Designing a minibinder for a DUF7000 domain-containing protein

Target, the DUF7000 domain-containing protein: MESLQSLIQDYKKQMERGAVPKAYRGLMEYLMALRANLQKKHPDYSLSASLYQGYMDMTYFAFTPKSLQQKKLKIAIVFVHESCRFEAWLAAYNKPVQATYWKWFKESGWNPASLVPTIKGVDSILETILVDEPDFSDLNGLNKKIEQAALKWIKEVEAFLAKH

Starting binder: MTPEQRITQEAAEELDRQLFDMLFPSSLRKGASPAVRAEQRRFIRVVQHFLDVLRRYGGAPPDLIELGESVLAEAREALR

Backbone model:
């Protein structure tokens, strides 16, 4: 287990290099632009008022169709900093709604790879990878990959829930 | 629309937005940084404020109040 002193020395080295602060700033600017672009292209979806930047763990915004919002469910587009990838999460407004739908997905066997193994200490119900190795050298291409993967997955979730 | 009805509608819309925007109210772990905990306390204060407005003026959907109270309880528990 590393000491705080040792960790701060490493932190200082990274700050002096400058690449990490610049990458973080560029990532936040990209995600803000991605959110704005999705909002413009999909006025029938509800988005968060702003980007949740987080604390170098997850940066996210909501991207939820009305059918899911009416069920007190939410879709988040999430950048996971540890893996540097884009994911989509199905979450609920509160624990009772989360538990209800988690049980439904579990009992149905629908896409068990995306089902979270427990909801204890977890806010999501389903998690899926949208882009595992994003290419930030082609931002327009990245936008399209994220959008296409998210819409495809969201429509699959909607279709499953509409049968109930 | 009366001034009281407008106050209720605006508070209900903002409460709904706060509840929609806070995606992870129950995932706050023990040992979370002071900044994360301060953010959660601000969320709690904002939600409580709008619940108080809605209770004072009435007319809000009971389901929204119940949801807000549920989320508020979960957020407070996460801070313990």
């Amino acid at each position: 287990m590393e000491s705080l002193q040792s960790l701060i020395q490493d932190y200082k080295k990274q700050m002096e290099r400058g690449a990490v602060p610049k990458a973080y700033r560029g990532l936040m600017e990209y995600l803000m632009a991605l959110r704005a672009n999705l909002q413009k292209k999909h006025p029938d979806y509800s988005l968060s008022a702003s980007l949740y930047q987080g604390y170098m763990d997850m940066t996210y915004f909501a991207f939820t169709p009305k059918s899911l919002q009416q069920k007190k469910l939410k879709i988040a587009i999430v950048f996971v900093h540890e893996s540097c990838r884009f994911e989509a999460w199905l979450a609920a407004y509160n624990k009772p709604v989360q538990a209800t739908y988690w049980k439904w997905f579990k009992e149905s066997g629908w896409n068990p790879a995306s089902l979270v193994p427990t909801i204890k200490g977890v806010d999501s119900i389903l998690e899926t990878i949208l882009v595992d190795e994003p290419d930030f050298s082609d931002l327009n291409g990245l936008n399209k990959k994220i959008e296409q993967a998210a819409l495809k997955w969201i429509k699959e979730v909607e279709a499953f829930l509409a049968k109930h | 629309m009366t001034p009281e009805q407008r106050i209720t509608q605006e508070a209900a819309e903002e409460l709904d937005r706060q509840l929609f925007d806070m995606l992870f109210p129950s995932s706050l772990r023990k040992g979370a940084s002071p900044a994360v905990r301060a953010e959660q306390r601000r969320f709690i204060r904002v939600v409580q404020h709008f619940l108080d407005v809605l209770r004072r003026y009435g007319g809000a959907p009971p389901d929204l109040i119940e949801l807000g109270e549920s989320v508020l309880a979960e957020a407070r528990e996460a801070l313990r």

All structures and outcomes here are computed predictions, and real binding may differ.

Step 1. Do L23→P and K30→R make the binder stronger or weaker than its parent, the best design so far? Prediction: stronger, and both carry forward. Loop residue 23 leaves target Y60, K74 and A76 for Y52, while binder F24 gains a backbone hydrogen bond to Y60 and binder D16 a salt bridge to target K72. Proline may stiffen the loop favorably. Position 30 has no steady contact either way.

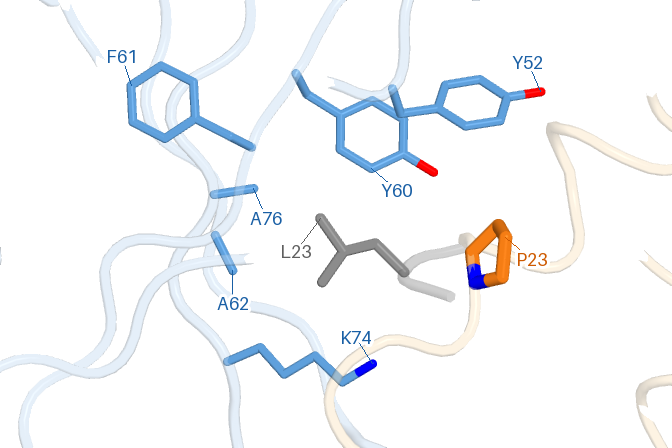
L23→P near target Y52, Y60 and K74, with the old side chain gray, the new orange and target residues blue. In every panel, a dashed line is a polar contact in that particular model; some don't hold up in repeat predictions, and the text doesn't count them.

Step 2. Do P23→Y and S26→H help or harm binding? Prediction: neither, so the parent stays. Y23 still rests against target Y52. In helix 2, H26 trades serine's side-chain hydrogen bond to target D123 for packing along G121 to D123, possibly an even exchange.

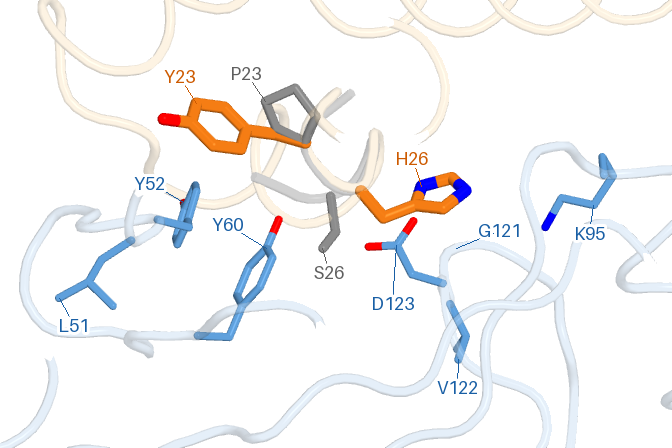
S26→H and P23→Y with target Y52, G121, V122 and D123.

Step 3. Are L19→W and S33→M harmful or helpful to the complex? Prediction: very harmful, leaving no reliable binding arrangement. In the parent, helix 1's L19 lies against target Y93, while loop residue S33 only grazes target Y55. Tryptophan may be too bulky, but neither change is tested alone.

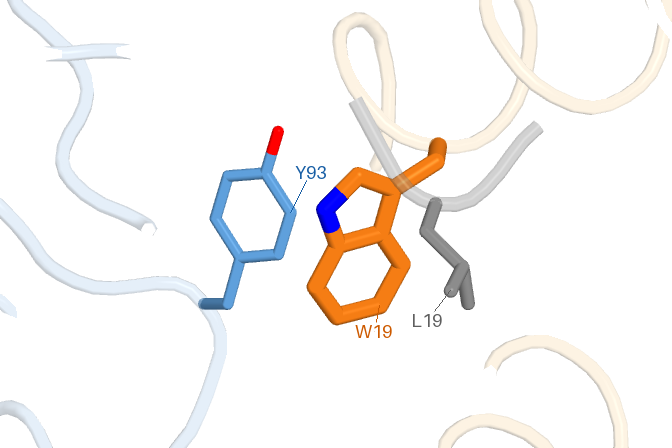
L19→W beside target Y93.

Step 4. Is the version with F20→T, S26→Y and E74→Y a better binder? Prediction: no, a far poorer one. F20, in helix 1, fills a site lined by target S46, L47, A62, T64, Q69 and Y93, which little threonine only brushes. The new tyrosines both reach target K95 and D123, apparently without compensating.

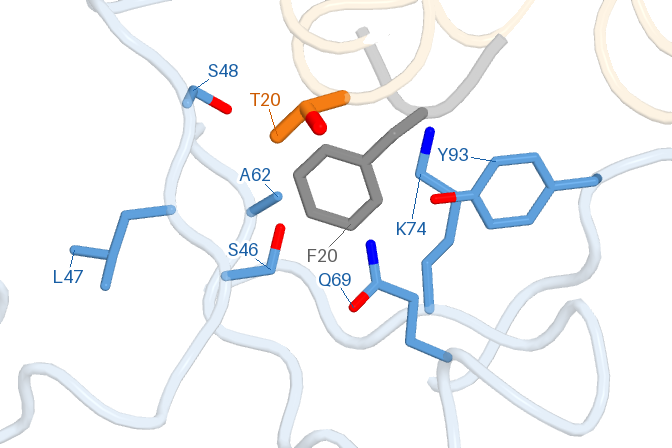
F20→T among target S46, L47, A62, Q69 and Y93.

Step 5. Do F20→H and F24→Y disrupt association? Prediction: yes. H20 hydrogen-bonds to target T64 but loses L47 and A62, whereas Y24 keeps the loop phenylalanine's contacts. This suggests that a polar ring is poorly suited to the nonpolar part of F20's site.

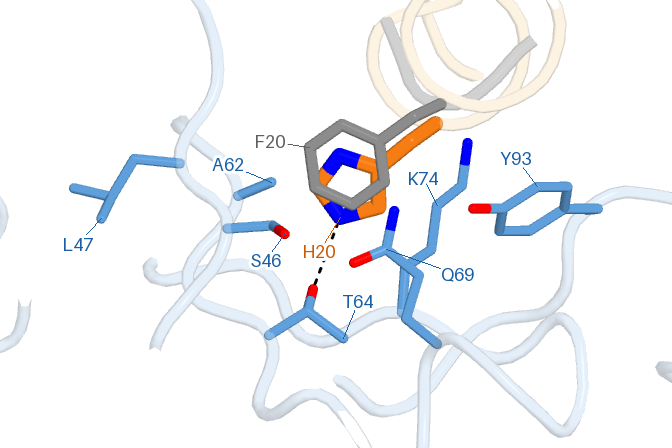
F20→H near target L47, A62 and T64.

Step 6. Which describes the F20→M, D21→R variant, stronger or weaker? Prediction: weaker. Methionine is hydrophobic but misses target S46, L47 and A62, so ring shape may matter. Next door, R21 loses aspartate's hydrogen bond to the backbone of target A49.

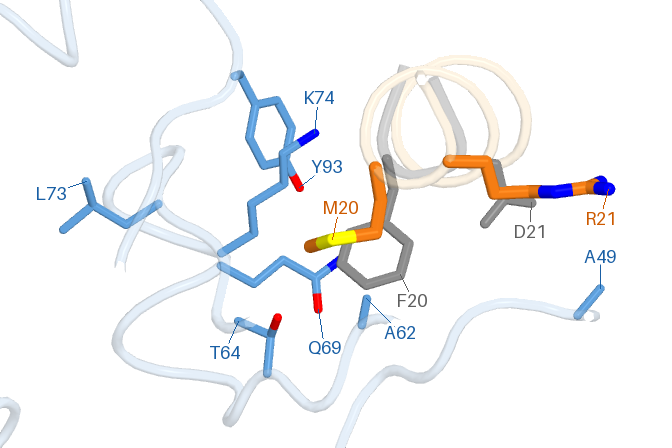
F20→M and D21→R with target A49, A62, T64 and Y93.

Step 7. Do L19→M and E74→R help or harm? Prediction: neither, really, and the parent remains. M19 still leans on target Y93. In helix 4, R74 gives up target N94 and K95 but hydrogen-bonds to Y93's backbone, so a negative charge seems dispensable here.

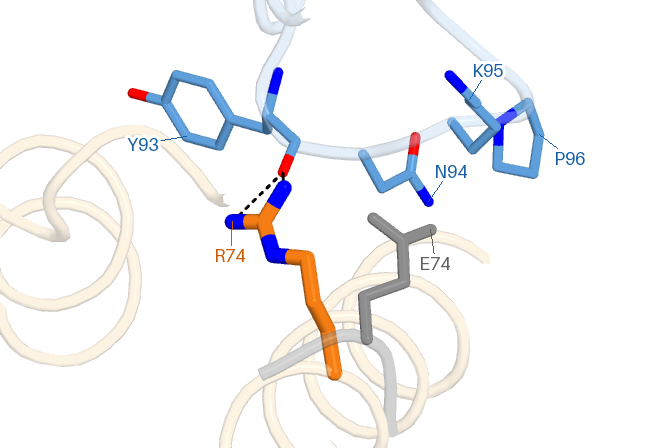
E74→R beside target Y93, N94 and K95.

Step 8. Are F24→W, P25→R and S27→F helpful or harmful? Prediction: severely harmful. W24 keeps the same partners. R25 forms a salt bridge with target D123 but approaches the positive target K95. F27, in helix 2, replaces hydrogen bonds to target Y52 and Y60 with packing. Repulsion and lost bonds could both contribute.

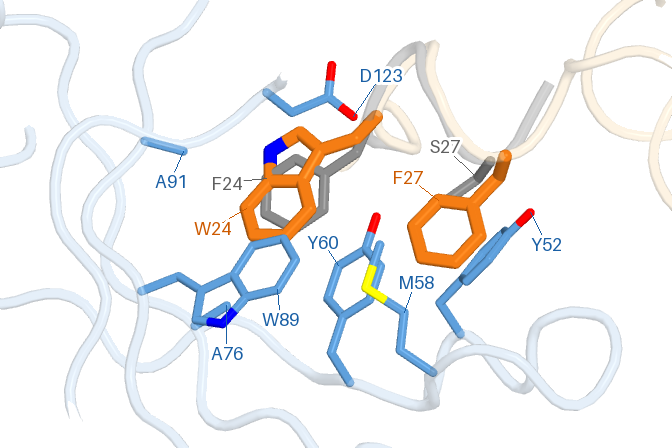
F24→W and S27→F among target Y52, M58, Y60 and W89.

Step 9. Does P25→A with S26→P give a better binder? Prediction: no, a poorer one. A25 gains a backbone hydrogen bond to target D123, but P26 loses both of serine's bonds to it and meets target M58 and W89 instead. Proline has neither a backbone NH nor a hydroxyl to donate, a likely cost.

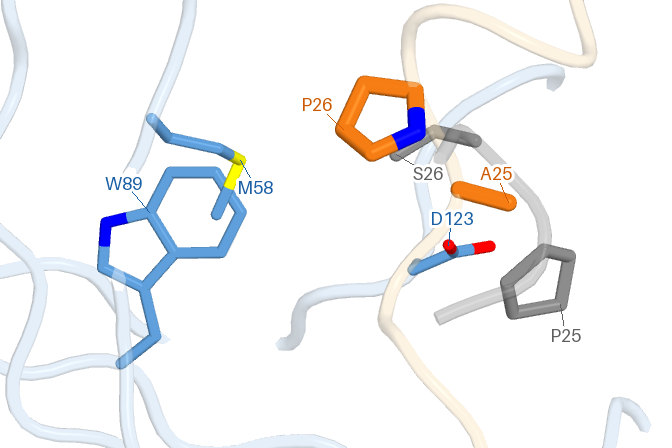
S26→P and P25→A with target M58, W89 and D123.

Step 10. Do P25→N, E39→R and Q40→N disrupt association? Prediction: no, they promote it, and all three enter the new parent. N25 adds a backbone hydrogen bond to target D123 while S26 keeps its own, and binder R30 now forms a salt bridge with target D57. In helix 3, R39 has no steady partner and N40 skims target Y52. The added bonds plausibly explain the gain.

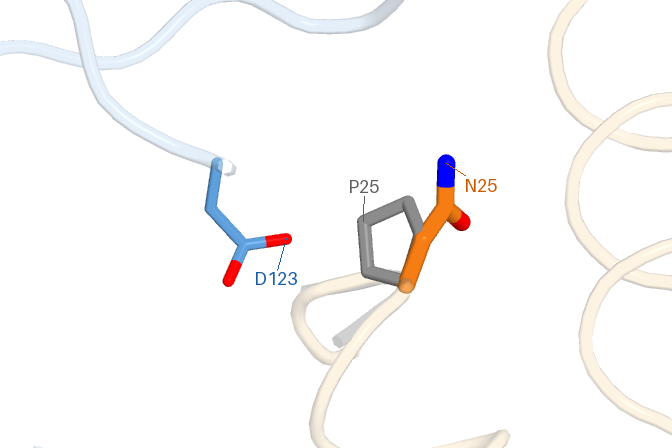
P25→N beside target D123.

Step 11. Is the D16→F, S33→Y, N40→I variant stronger or weaker? Prediction: much weaker, with no dependable placement on the target. Phenylalanine cannot keep the salt bridge from helix 1's D16 to target K72. That is a likely culprit, since S33 and N40 have little contact to lose.

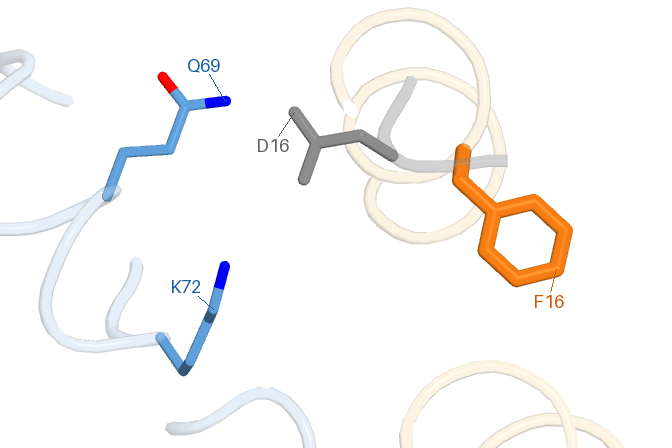
D16→F near target Q69 and K72, with the variant laid onto the earlier design's pose.

Step 12. Do D21→A and S27→L help or harm binding? Prediction: they harm it greatly. A21 loses the bond to target A49, though its backbone finds target Y52. L27, like F27 earlier, packs against target Y52, M58 and Y60 without serine's hydrogen bonds. This spot seems to prefer something small and polar.

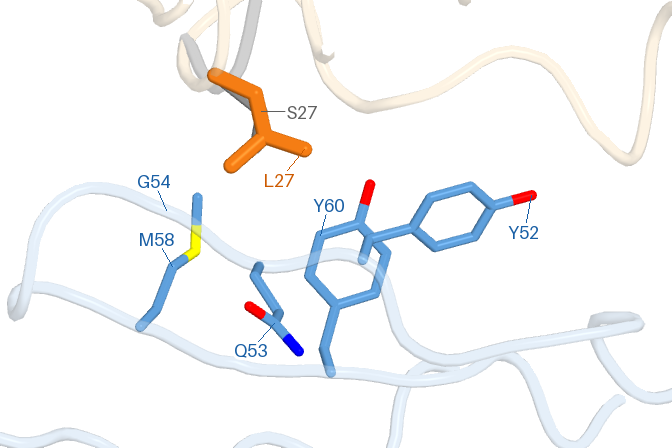
S27→L among target Y52, M58 and Y60.

Step 13. Are F24→N and R30→L harmful or helpful? Prediction: very harmful, and the model cannot place the binder with confidence. F24 normally nestles among target Y60, A76, W89 and A91, a largely nonpolar patch ill suited to asparagine. Leucine also cannot maintain R30's salt bridge to target D57.

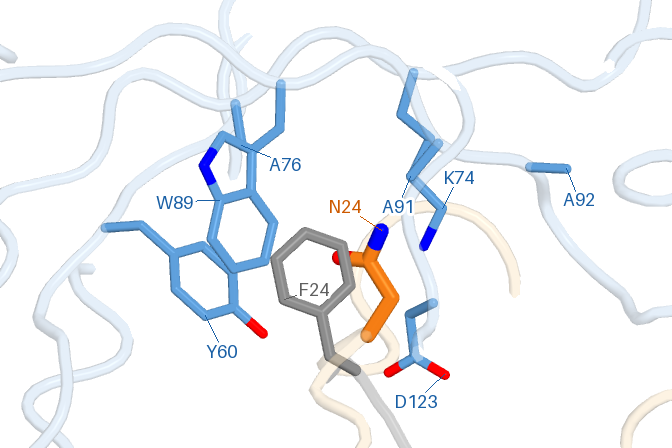
F24→N among target Y60, A76, W89 and A91.

Step 14. Is the binder better with P23→M, R29→K and E74→N? Prediction: no, far poorer, with no convincing complex. In the parent, P23 touches target Y52, E74 touches target N94 and K95, and R29 has no steady partner. Since positions 23 and 74 tolerate other changes, these contacts do not explain the drop.

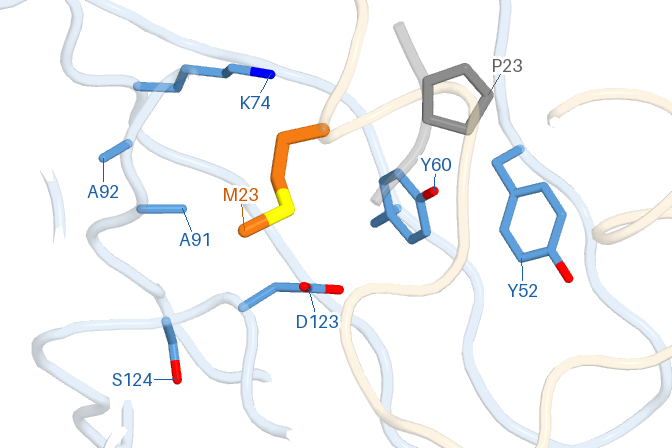
P23→M near target Y52, Y60 and K74.

Step 15. Do F20→Y and N40→M disrupt association? Prediction: yes. Y20 hydrogen-bonds to target S46 and T64 but loses L47, and binder S27 loses its bonds to target Y52 and Y60. M40 makes no steady contact. The added hydroxyl may shift how the binder sits.

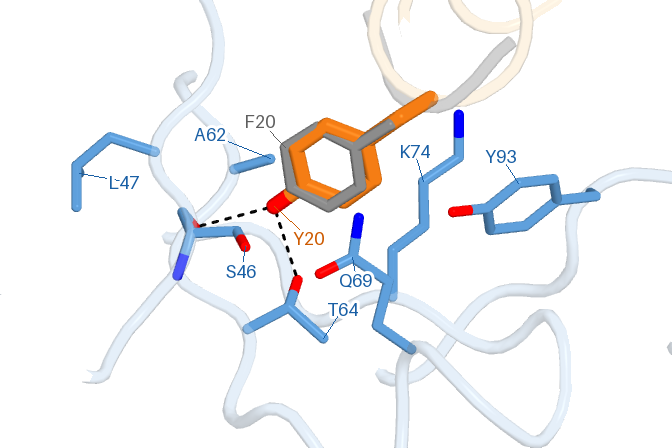
F20→Y with target S46, L47 and T64.

Step 16. Do Q18→A and A32→G make a stronger binder or a weaker one? Prediction: a stronger one, and both are kept. Position 18, in helix 1, has no steady contact either way, and loop position 32 still only grazes target Y55. Binder N40 gains a hydrogen bond to target Y52, so any benefit is probably indirect.

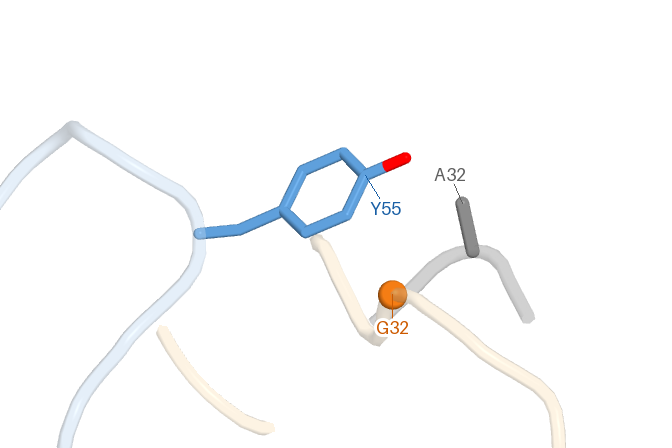
A32→G near target Y55.

Step 17. Do F20→Y and P23→L help or harm? Prediction: they do great harm, and no trustworthy arrangement emerges. The pair adds a hydroxyl in F20's site beside target L47 and A62, and removes the proline lying against target Y52. The drop exceeds that of step 15, perhaps because the loop is also looser.

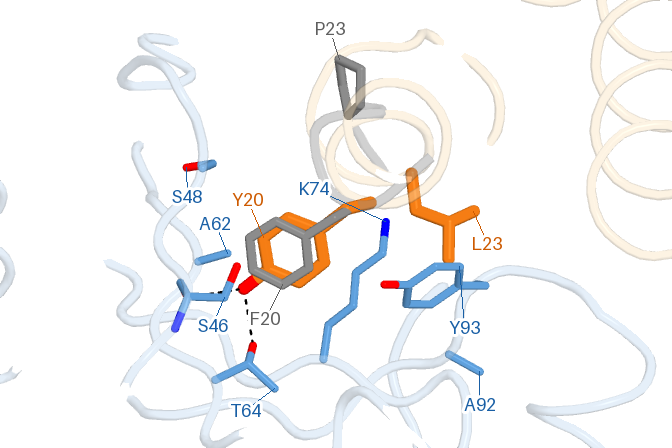
F20→Y and P23→L near target S46, A62, T64 and K74.

The best design comes from step 16 and is predicted to bind far better than the start, with a confidently modelled interface. It carries Q18→A, L23→P, P25→N, K30→R, A32→G, E39→R and Q40→N.

Final binder: MTPEQRITQEAAEELDRALFDMPFNSSLRRGGSPAVRARNRRFIRVVQHFLDVLRRYGGAPPDLIELGESVLAEAREALR

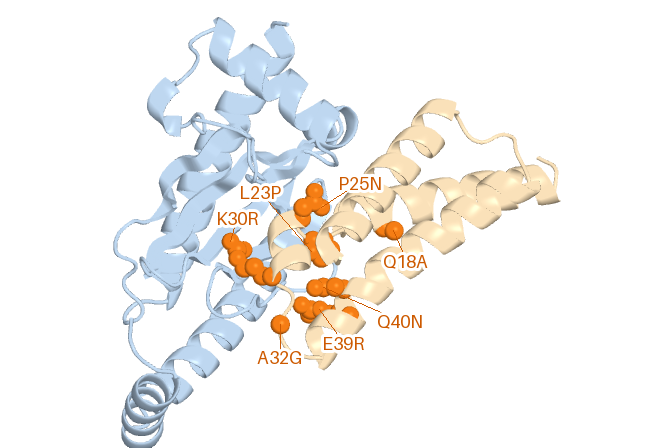
The final complex, with the target pale blue, the binder pale orange and side chains that differ from the start as orange spheres.

What, then, does this target want? Changes always come in groups, so individual preferences are inferences. The predictions favor two phenylalanines: binder F20 against target L47, A62 and Y93, and binder F24 against target Y60, A76, W89 and A91. Between them, binder D21 bonds to target A49 and proline suits position 23. Binder positions 25 and 26 do best offering backbone hydrogen bonds to target D123, with serine at 27 bonding to target Y52 and Y60.

Around this core, the predictions favor an acid at binder 16 for target K72, arginine at 30 for target D57, asparagine at 40 for target Y52, and moderately sized hydrophobic residues at 19, 67 and 71 for target Y93. They argue against replacing F20, a small polar residue at 24, proline at 26, bulk at 19 or 27, and giving up either salt bridge.